Q: The target is a GIY-YIG domain-containing protein from Rhodobacterales, or possibly one domain of it: MRDFDGFVGAAKDLFGELVQQELLSFEDAVKLKDTPGIYVFYEEGTPVYVGRTRKLRQRLRAHVSDSHNSASYALKRTRAAHGLAATYTKSMSRKVIATEEPYRQTFLDEIAKIKGMRIRFLEVQDPIEQYLLELLASLKFEVSLSGFDTS

The starting design is a 68-residue minibinder: EEEKKIVEKAKKKVKRILKDFKKESGGGSSSEELKYLAILFALIPVLFFGVSEEAYKEFMKFAEEAAQ

Co-folded model of the target and the binder:
């Protein structure tokens, strides 16, 4: 088992590599290999979401699907737009948010916005390094810059 | 305060990560592995974000409980 210093050093190095990756359009990102790693959505130059996946291309398509089971970030943005994240925990299901007005139209609008985002992706094969990079990147990008909670 | 936001975000992420790790390990993770990972994850907010020792200890308790 690799020691703590080794993992912490890897996380630092991988974060440096991640922020140096090319900002790809959504169209170009779905052309990448379907590999495991960490991806970051950028909206108008600002990092807004950090994700971990075993299959990048499949996951990116899922984010923009019209599906309450798959489009988790669009659902999160829809809840935020309607003020639900802090007030309506568990009273409003994902299915309701994705299918019933007034939330339905917002959900579709948020999917369209995500399709217009740019992506940085770093392939990371080791699961522990993936977890560490996800945590580090999430703290770097999602705490100081966003009003959106990624819970 | 920035420290509180960092700790709360880290707690949410670590809880999800440990849940995913348990599922993905395919044969069950030992409590020793989960404890090791909890310590490893607690080092990120301390070493990269300068979280206070008091906040670190609170986070360690949370991470160890979530690892069970």
């Amino acid at each position: 088992m690799r020691d703590f210093d080794g993992f912490v050093g890897a996380a630092k190095d991988l974060f440096g590599e991640l922020v140096q990756q090319e900002l790809l359009s959504f169209e170009d990102a779905v052309k990448l290999k379907d590999t495991p790693g960490i991806y970051v959505f950028y909206e108008e130059g600002t990092p807004v979401y950090v994700g971990r996946t075993r299959k990048l291309r499949q996951r990116l398509r899922a984010h923009v699907s019209d599906s309450h089971n798959s489009a988790s970030y669009a659902l999160k943005r829809t809840r935020a737009a309607h003020g639900l994240a802090a007030t309506y925990t568990k009273s409003m299901s994902r299915k309701v948010i994705a299918t019933e007005e007034p939330y339905r139209q917002t959900f579709l609008d948020e999917i369209a916005k995500i399709k217009g985002m740019r992506i940085r992706f770093l392939e990371v094969q080791d699961p522990i390094e993936q977890y560490l990079l996800e945590l580090l990147a999430s703290l770097k990008f999602e705490v100081s810059l966003s009003g959106f909670d990624t819970s | 305060e920035e420290e509180k936001k960092i700790v709360e975000k880290a707690k949410k992420k670590v809880k999800r990560i440990l849940k995913d790790f348990k599922k993905e390990s395919g044969g069950g993770s030992s409590s020793e592995e989960l404890k090791y990972l909890a310590i490893l994850f607690a080092l990120i907010p301390v070493l990269f974000f300068g979280v206070s020792e008091e906040a670190y200890k609170e986070f360690m308790k949370f991470a160890e409980e979530a690892a069970q």

How does it sit on the target?

A: Every structure and outcome here is computed rather than measured. Two binder helices make the contacts. Helix 1 runs along target Y131, L135 and L139, with salt bridges to target R52, R54, E134 and E142. Helix 2 lays mostly hydrophobic side chains against target F4, F7, V8, L132, L135 and L136. Each step is compared with the parent sequence, meaning the best design so far.

Q: What does A10→F do in binder helix 1?

A: Predicted affinity decreases sharply. A10 rests against target L139, and with phenylalanine there the binder has no reliable placement. The helices probably approach too closely here to admit a ring.

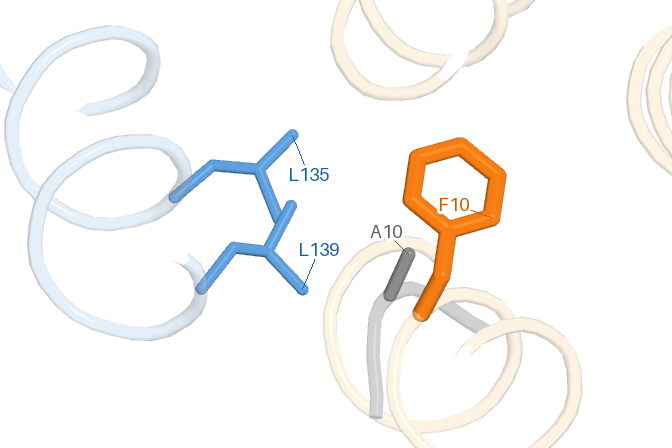
A10→F near target L135 and L139, with the old side chain gray, the new one orange and target residues blue. These views use one predicted model apiece and draw its polar contacts as dashes; the description keeps to bonds found in a majority of the models.

Q: And K9→R, next door?

A: Predicted affinity is about the same, so the change is not kept. K9 lies against target L139, E142 and V143, forming a salt bridge with E142. Arginine keeps that bridge and hydrogen-bonds to the backbone of target S138, but gives up the hydrophobic contacts. The gains and losses may cancel.

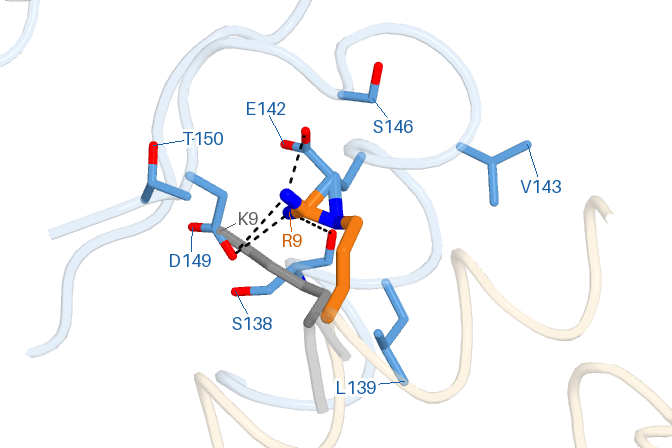
K9→R with target S138, L139, E142 and V143.

Q: What about F49→W in helix 2?

A: This is expected to hurt badly. F49 nestles against target L136, L139 and K140, whereas the tryptophan variant yields no dependable pose. Its larger double ring likely overfills the space.

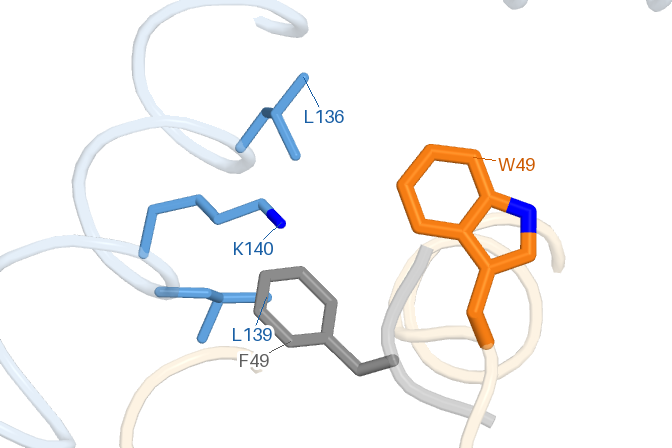
F49→W laid onto the parent's pose, with target L136, L139 and K140.

Q: How does Y36→F fare?

A: It is expected to make little difference, and the parent sequence stays. Y36 touches target M1 and F4 and hydrogen-bonds to the backbone of target R2. Phenylalanine lacks the hydroxyl and settles against target F4 and F7, suggesting that aromatic packing can stand in for the bond.

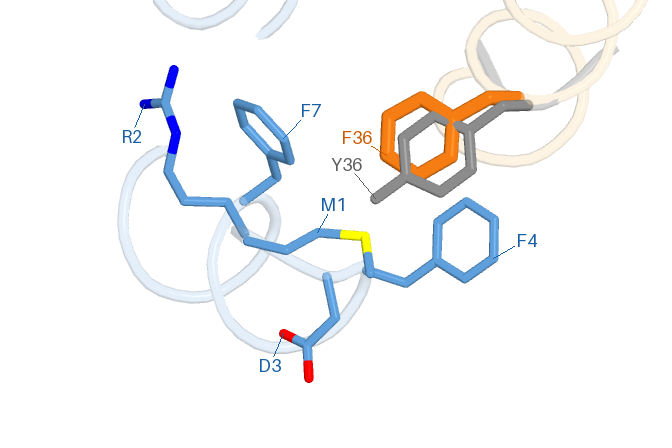
Y36→F with target M1, R2, F4 and F7.

Q: Suppose E2→I, E24→K and F48→Y come together?

A: The trio is predicted to destabilize the complex severely, leaving no clear pose. E2 only grazes target V143. E24 pairs with target R54 and hydrogen-bonds to target Y131, so lysine reverses a complementary charge. F48 contacts target V8, K12 and L136, where an added hydroxyl might be awkward. The blame cannot be divided.

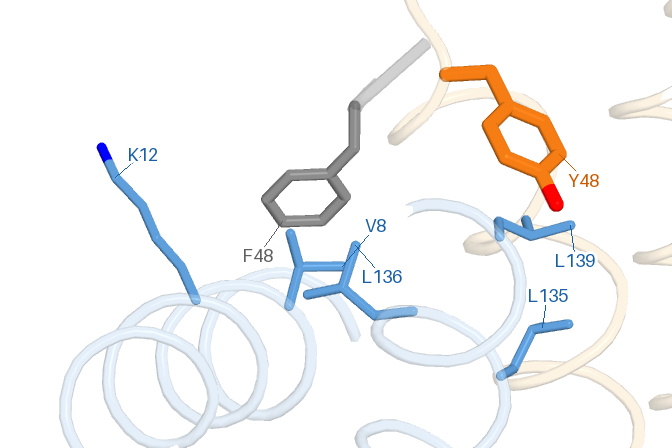
F48→Y laid onto the parent's pose, with target V8, K12 and L136.

Q: And F48→Q by itself?

A: Predicted affinity decreases steeply, and the binder's position becomes uncertain. A polar amide replaces the ring covering target V8, L136 and K12. This spot seems to favor a nonpolar side chain, which would also fit the tyrosine result.

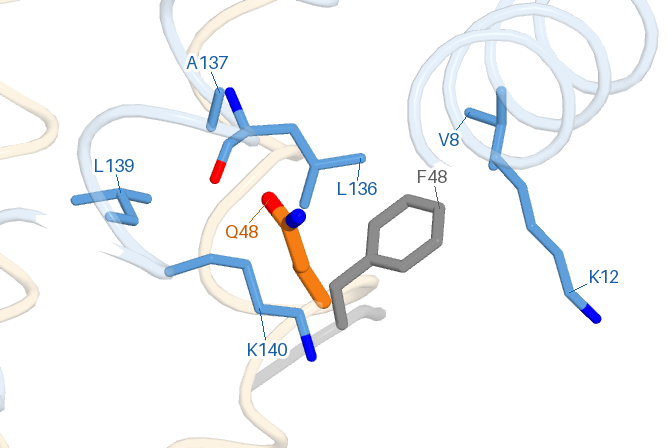
F48→Q laid onto the parent's pose, with target V8, K12 and L136.

Q: What happens with F49→L?

A: It is expected to hurt a great deal. Leucine still meets target L139 and K140 but no longer packs against L136. Binder I6 and D20 also lose packing, though they did so harmlessly with K9→R. With tryptophan also faring poorly, position 49 appears to need phenylalanine's particular size and shape.

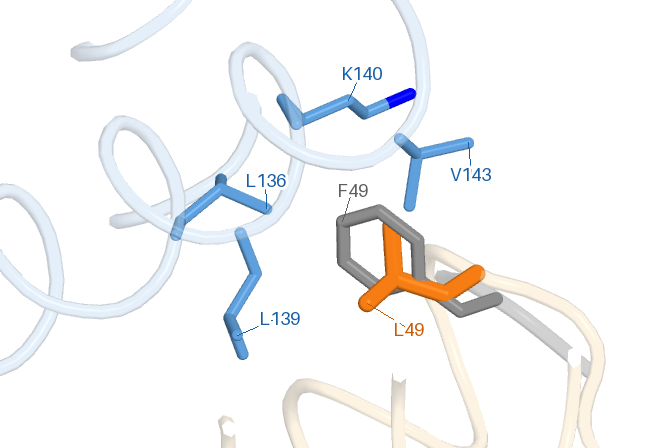
F49→L with target L136, L139 and K140.

Q: What about the same swap earlier in helix 2, F41→L?

A: Predicted affinity increases, and this becomes the parent sequence. Leucine touches the same target residues as the ring did: Y131, L132 and L135. Binder L37 gains contact with target Y131, while binder V14 and D20 lose packing on target L135 and R52, respectively. The smaller side chain may let the helices settle better, but the contacts alone do not explain the gain.

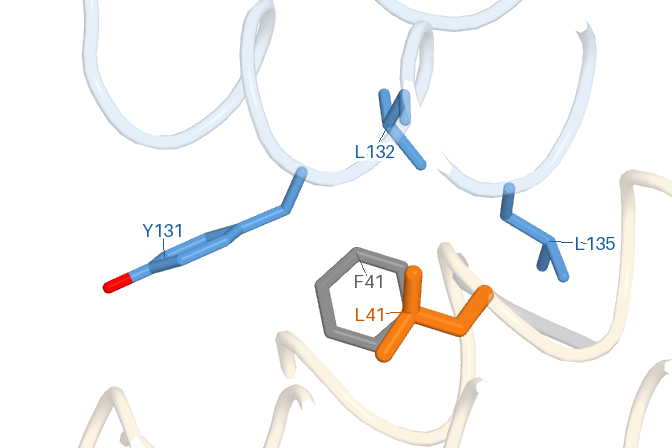
F41→L with target Y131, L132 and L135.

Q: Back in helix 1, what does K13→I do?

A: Predicted affinity holds roughly steady, and the change is not adopted. K13 forms a salt bridge with target E134 and leans on target L135 and S138. Isoleucine keeps only the L135 contact, so the bridge looks dispensable, at least with a hydrophobic replacement.

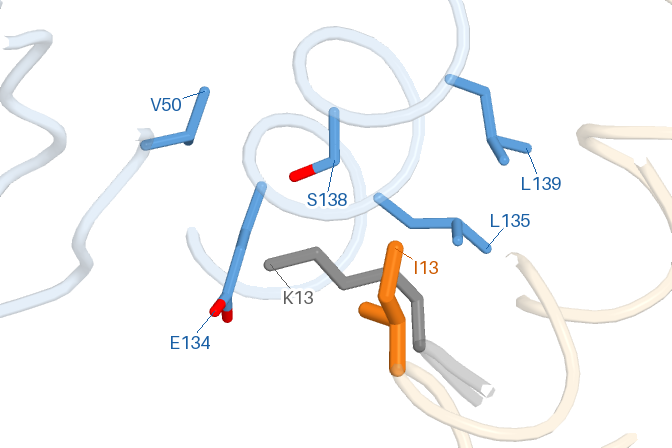
K13→I with target E134, L135 and S138.

Q: How about I44→L?

A: This is predicted to destabilize the complex. I44 sits among target L132, L135 and L136. Leucine drops the L136 contact, and binder L43 comes away from target V8. The two side chains are isomers, so the difference presumably lies in how their branching fits this leucine-rich surface.

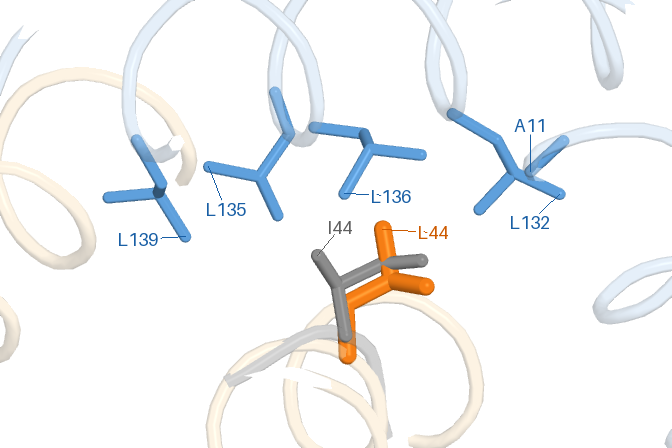
I44→L with target L132, L135 and L136.

Q: And D20→Y?

A: Predicted affinity decreases greatly, with no trustworthy pose remaining. D20 forms a salt bridge with target R52. Tyrosine both removes the charge and adds considerable bulk, and either could contribute.

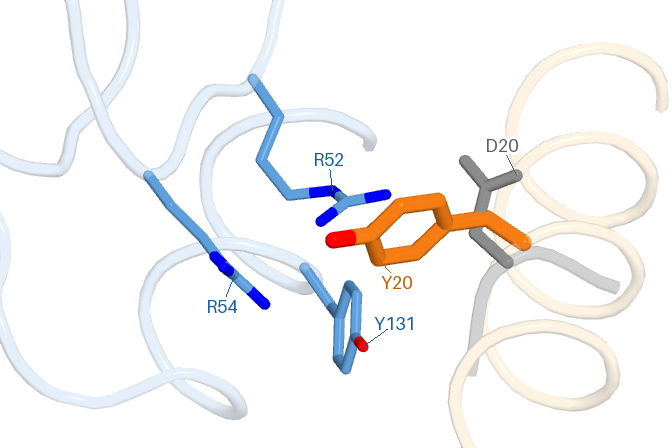
D20→Y laid onto the parent's pose, with target R52, R54 and Y131.

Q: What comes of combining K9→Q, F21→H and P45→V?

A: Together they are expected to be roughly neutral, so the parent sequence stands. Position 9 goes from packing on target L139 to merely brushing it. H21 keeps the phenylalanine's contact with target Y131 and adds a hydrogen bond to it. Position 45 hardly reaches the target either way.

Elsewhere, binder K13 switches its salt bridge from target E134 to E142, and binder D20 loses its bridge to target R52. That suggests the missing bridge alone does not explain the D20→Y result.

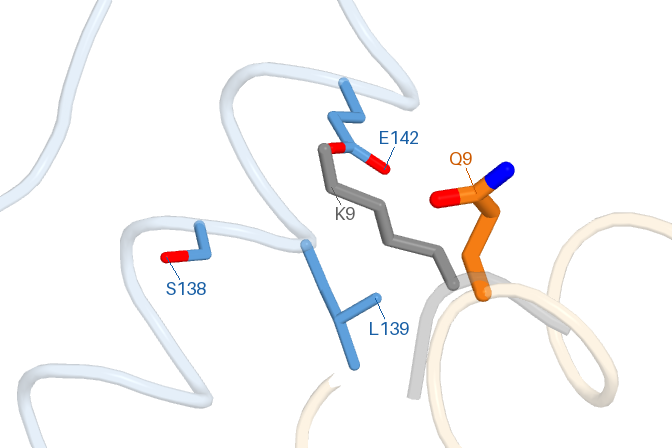
K9→Q with target S138, L139 and E142.

Q: What about D20→K, L37→P and L41→I?

A: The set is expected to hurt severely, and no convincing pose emerges. Lysine puts a positive charge opposite target R52. Proline can disrupt helix 2 where L37 meets target Y131. Isoleucine reshapes the side chain lying against target Y131, L132 and L135. Any of these could be responsible.

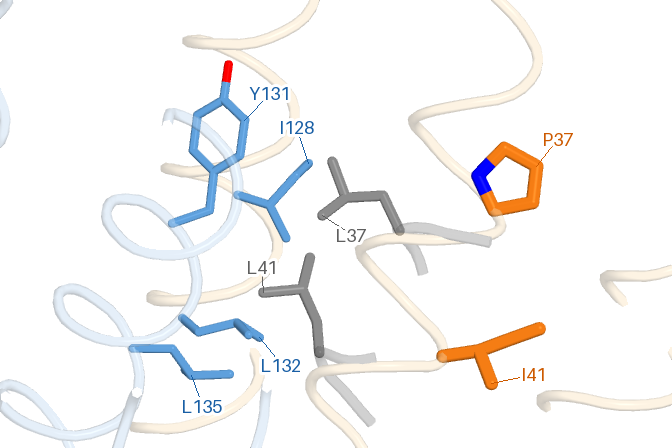
L41→I and L37→P laid onto the parent's pose, with target I128, Y131, L132 and L135.

Q: How does I39→G turn out?

A: Predicted affinity is essentially unchanged, and it is not carried forward. I39 packs against target F4, which glycine scarcely touches. That contact seems to matter little, perhaps because binder Y36 and L40 also lie against F4.

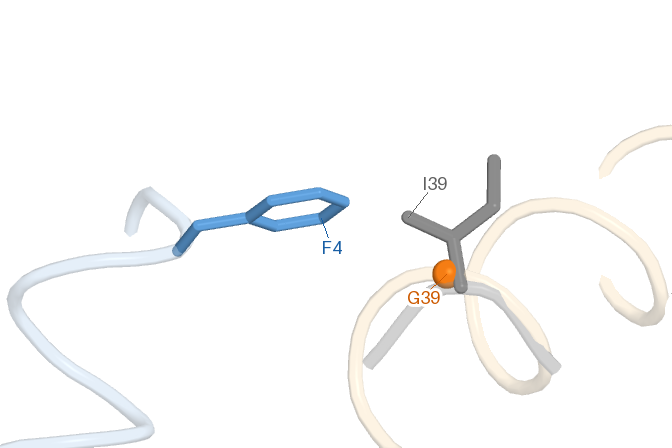
I39→G with target F4.

Q: And V14→P, F21→S and E24→D together?

A: They are predicted to destabilize the complex greatly, leaving the binder without a settled position. V14 only skims target L135, but proline could kink helix 1. Serine removes the ring resting on target Y131. Aspartate shortens the reach of E24, which in this parent bonds with target R52 and Y131. Their separate effects are unknown.

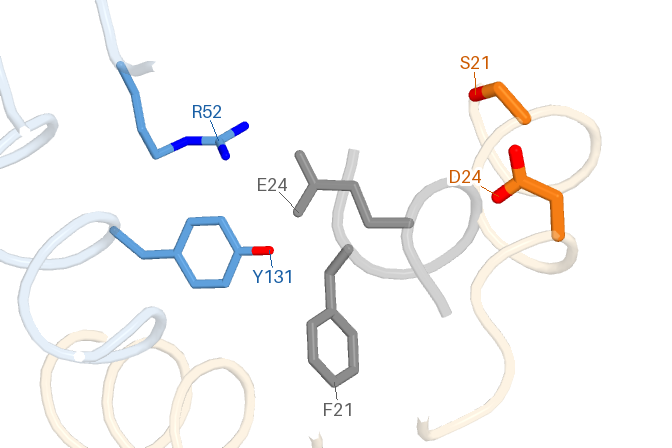
E24→D and F21→S laid onto the parent's pose, with target R52 and Y131.

Q: What happens with K13→I, F21→H and Y36→F?

A: The combination is expected to help, and it becomes the parent sequence. I13 gives up the bridge to target E134 and the S138 contact but stays on target L135. H21 adds a hydrogen bond to its packing against target Y131. F36 loses the bond to the backbone of target R2 and remains against target F4 and F7. Binder L41 also loses contact with target L132.

K13→I and Y36→F were each neutral alone, and F21→H appeared in a neutral group. The new hydrogen bond may contribute, but no single change can take the credit.

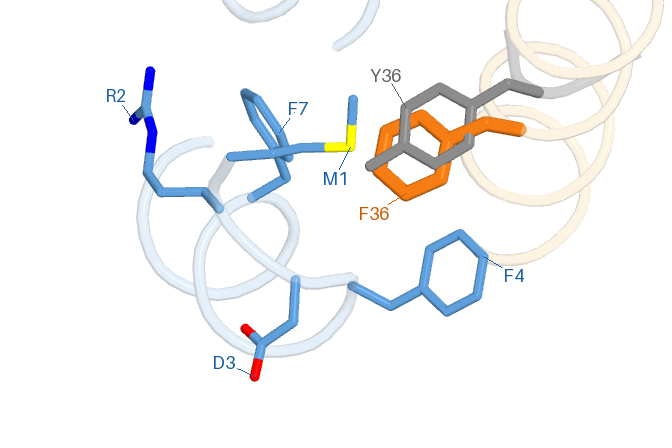
Y36→F with target R2, F4 and F7.

Q: What about L34→K, I39→G and I44→L?

A: Predicted affinity decreases, so the parent sequence is retained. Position 34 has no consistent target contact before or after, and G39 again all but leaves target F4. L44 this time keeps target L132, L135 and L136. Along helix 1, binder I13 gains target S138 and L139, while binder I6 loses target L139 and V143, and binder K9 loses its bridge to target E142.

I44→L is the likeliest cause, having been unfavorable alone. If so, its cost involves more than the L136 contact lost earlier.

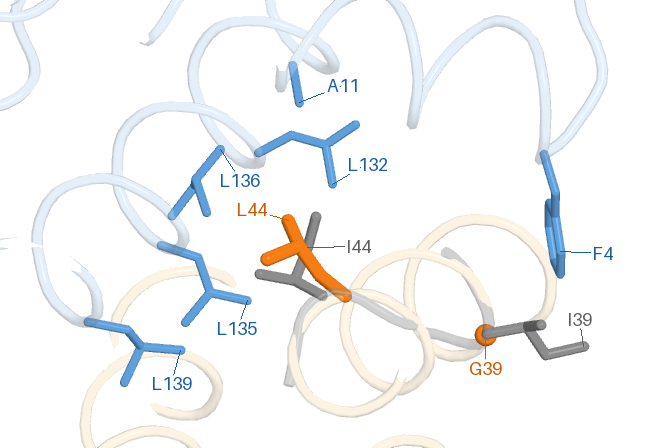
I44→L and I39→G with target F4, L132, L135 and L136.

Q: Which design comes out best overall?

A: The one carrying F41→L, K13→I, F21→H and Y36→F. Its predicted affinity is far higher than the starting design's, and its interface is modelled with confidence. Its sequence is: EEEKKIVEKAKKIVKRILKDHKKESGGGSSSEELKFLAILLALIPVLFFGVSEEAYKEFMKFAEEAAQ

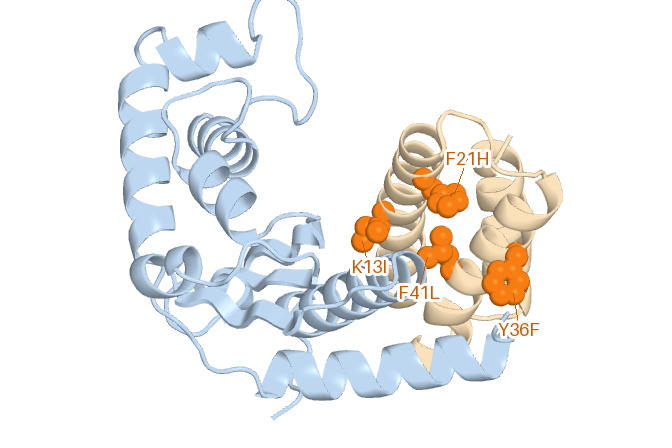
The final complex, with the target pale blue, the binder pale orange and the side chains that differ from the start as orange spheres.

Q: So what does this target want from a binder?

A: The predictions favor closely fitted nonpolar side chains along helix 2. Binder position 48 suits phenylalanine against target V8, K12 and L136, as does position 49 against target L136, L139 and K140. Isoleucine is preferred at 44, among target L132, L135 and L136, and leucine is preferred to phenylalanine at 41, beside target Y131 and L135. Binder L40 also packs on target F4, F7 and L132, though it was never varied.

On helix 1, they favor keeping a small residue at 10 against target L139 and aspartate at 20 opposite target R52. Isoleucine at 13, histidine at 21 beside target Y131, and helix 2's phenylalanine at 36 are favored as a set. Binder positions 9 and 39 look tolerant, and some salt bridges can go at little predicted cost.

The things to avoid are bulky rings at 10 or 20, a polar side chain at 48, and a larger or smaller one at 49. Prolines at 14 or 37 and positive charges at 20 or 24 also look unfavorable, although that evidence comes only from combined changes.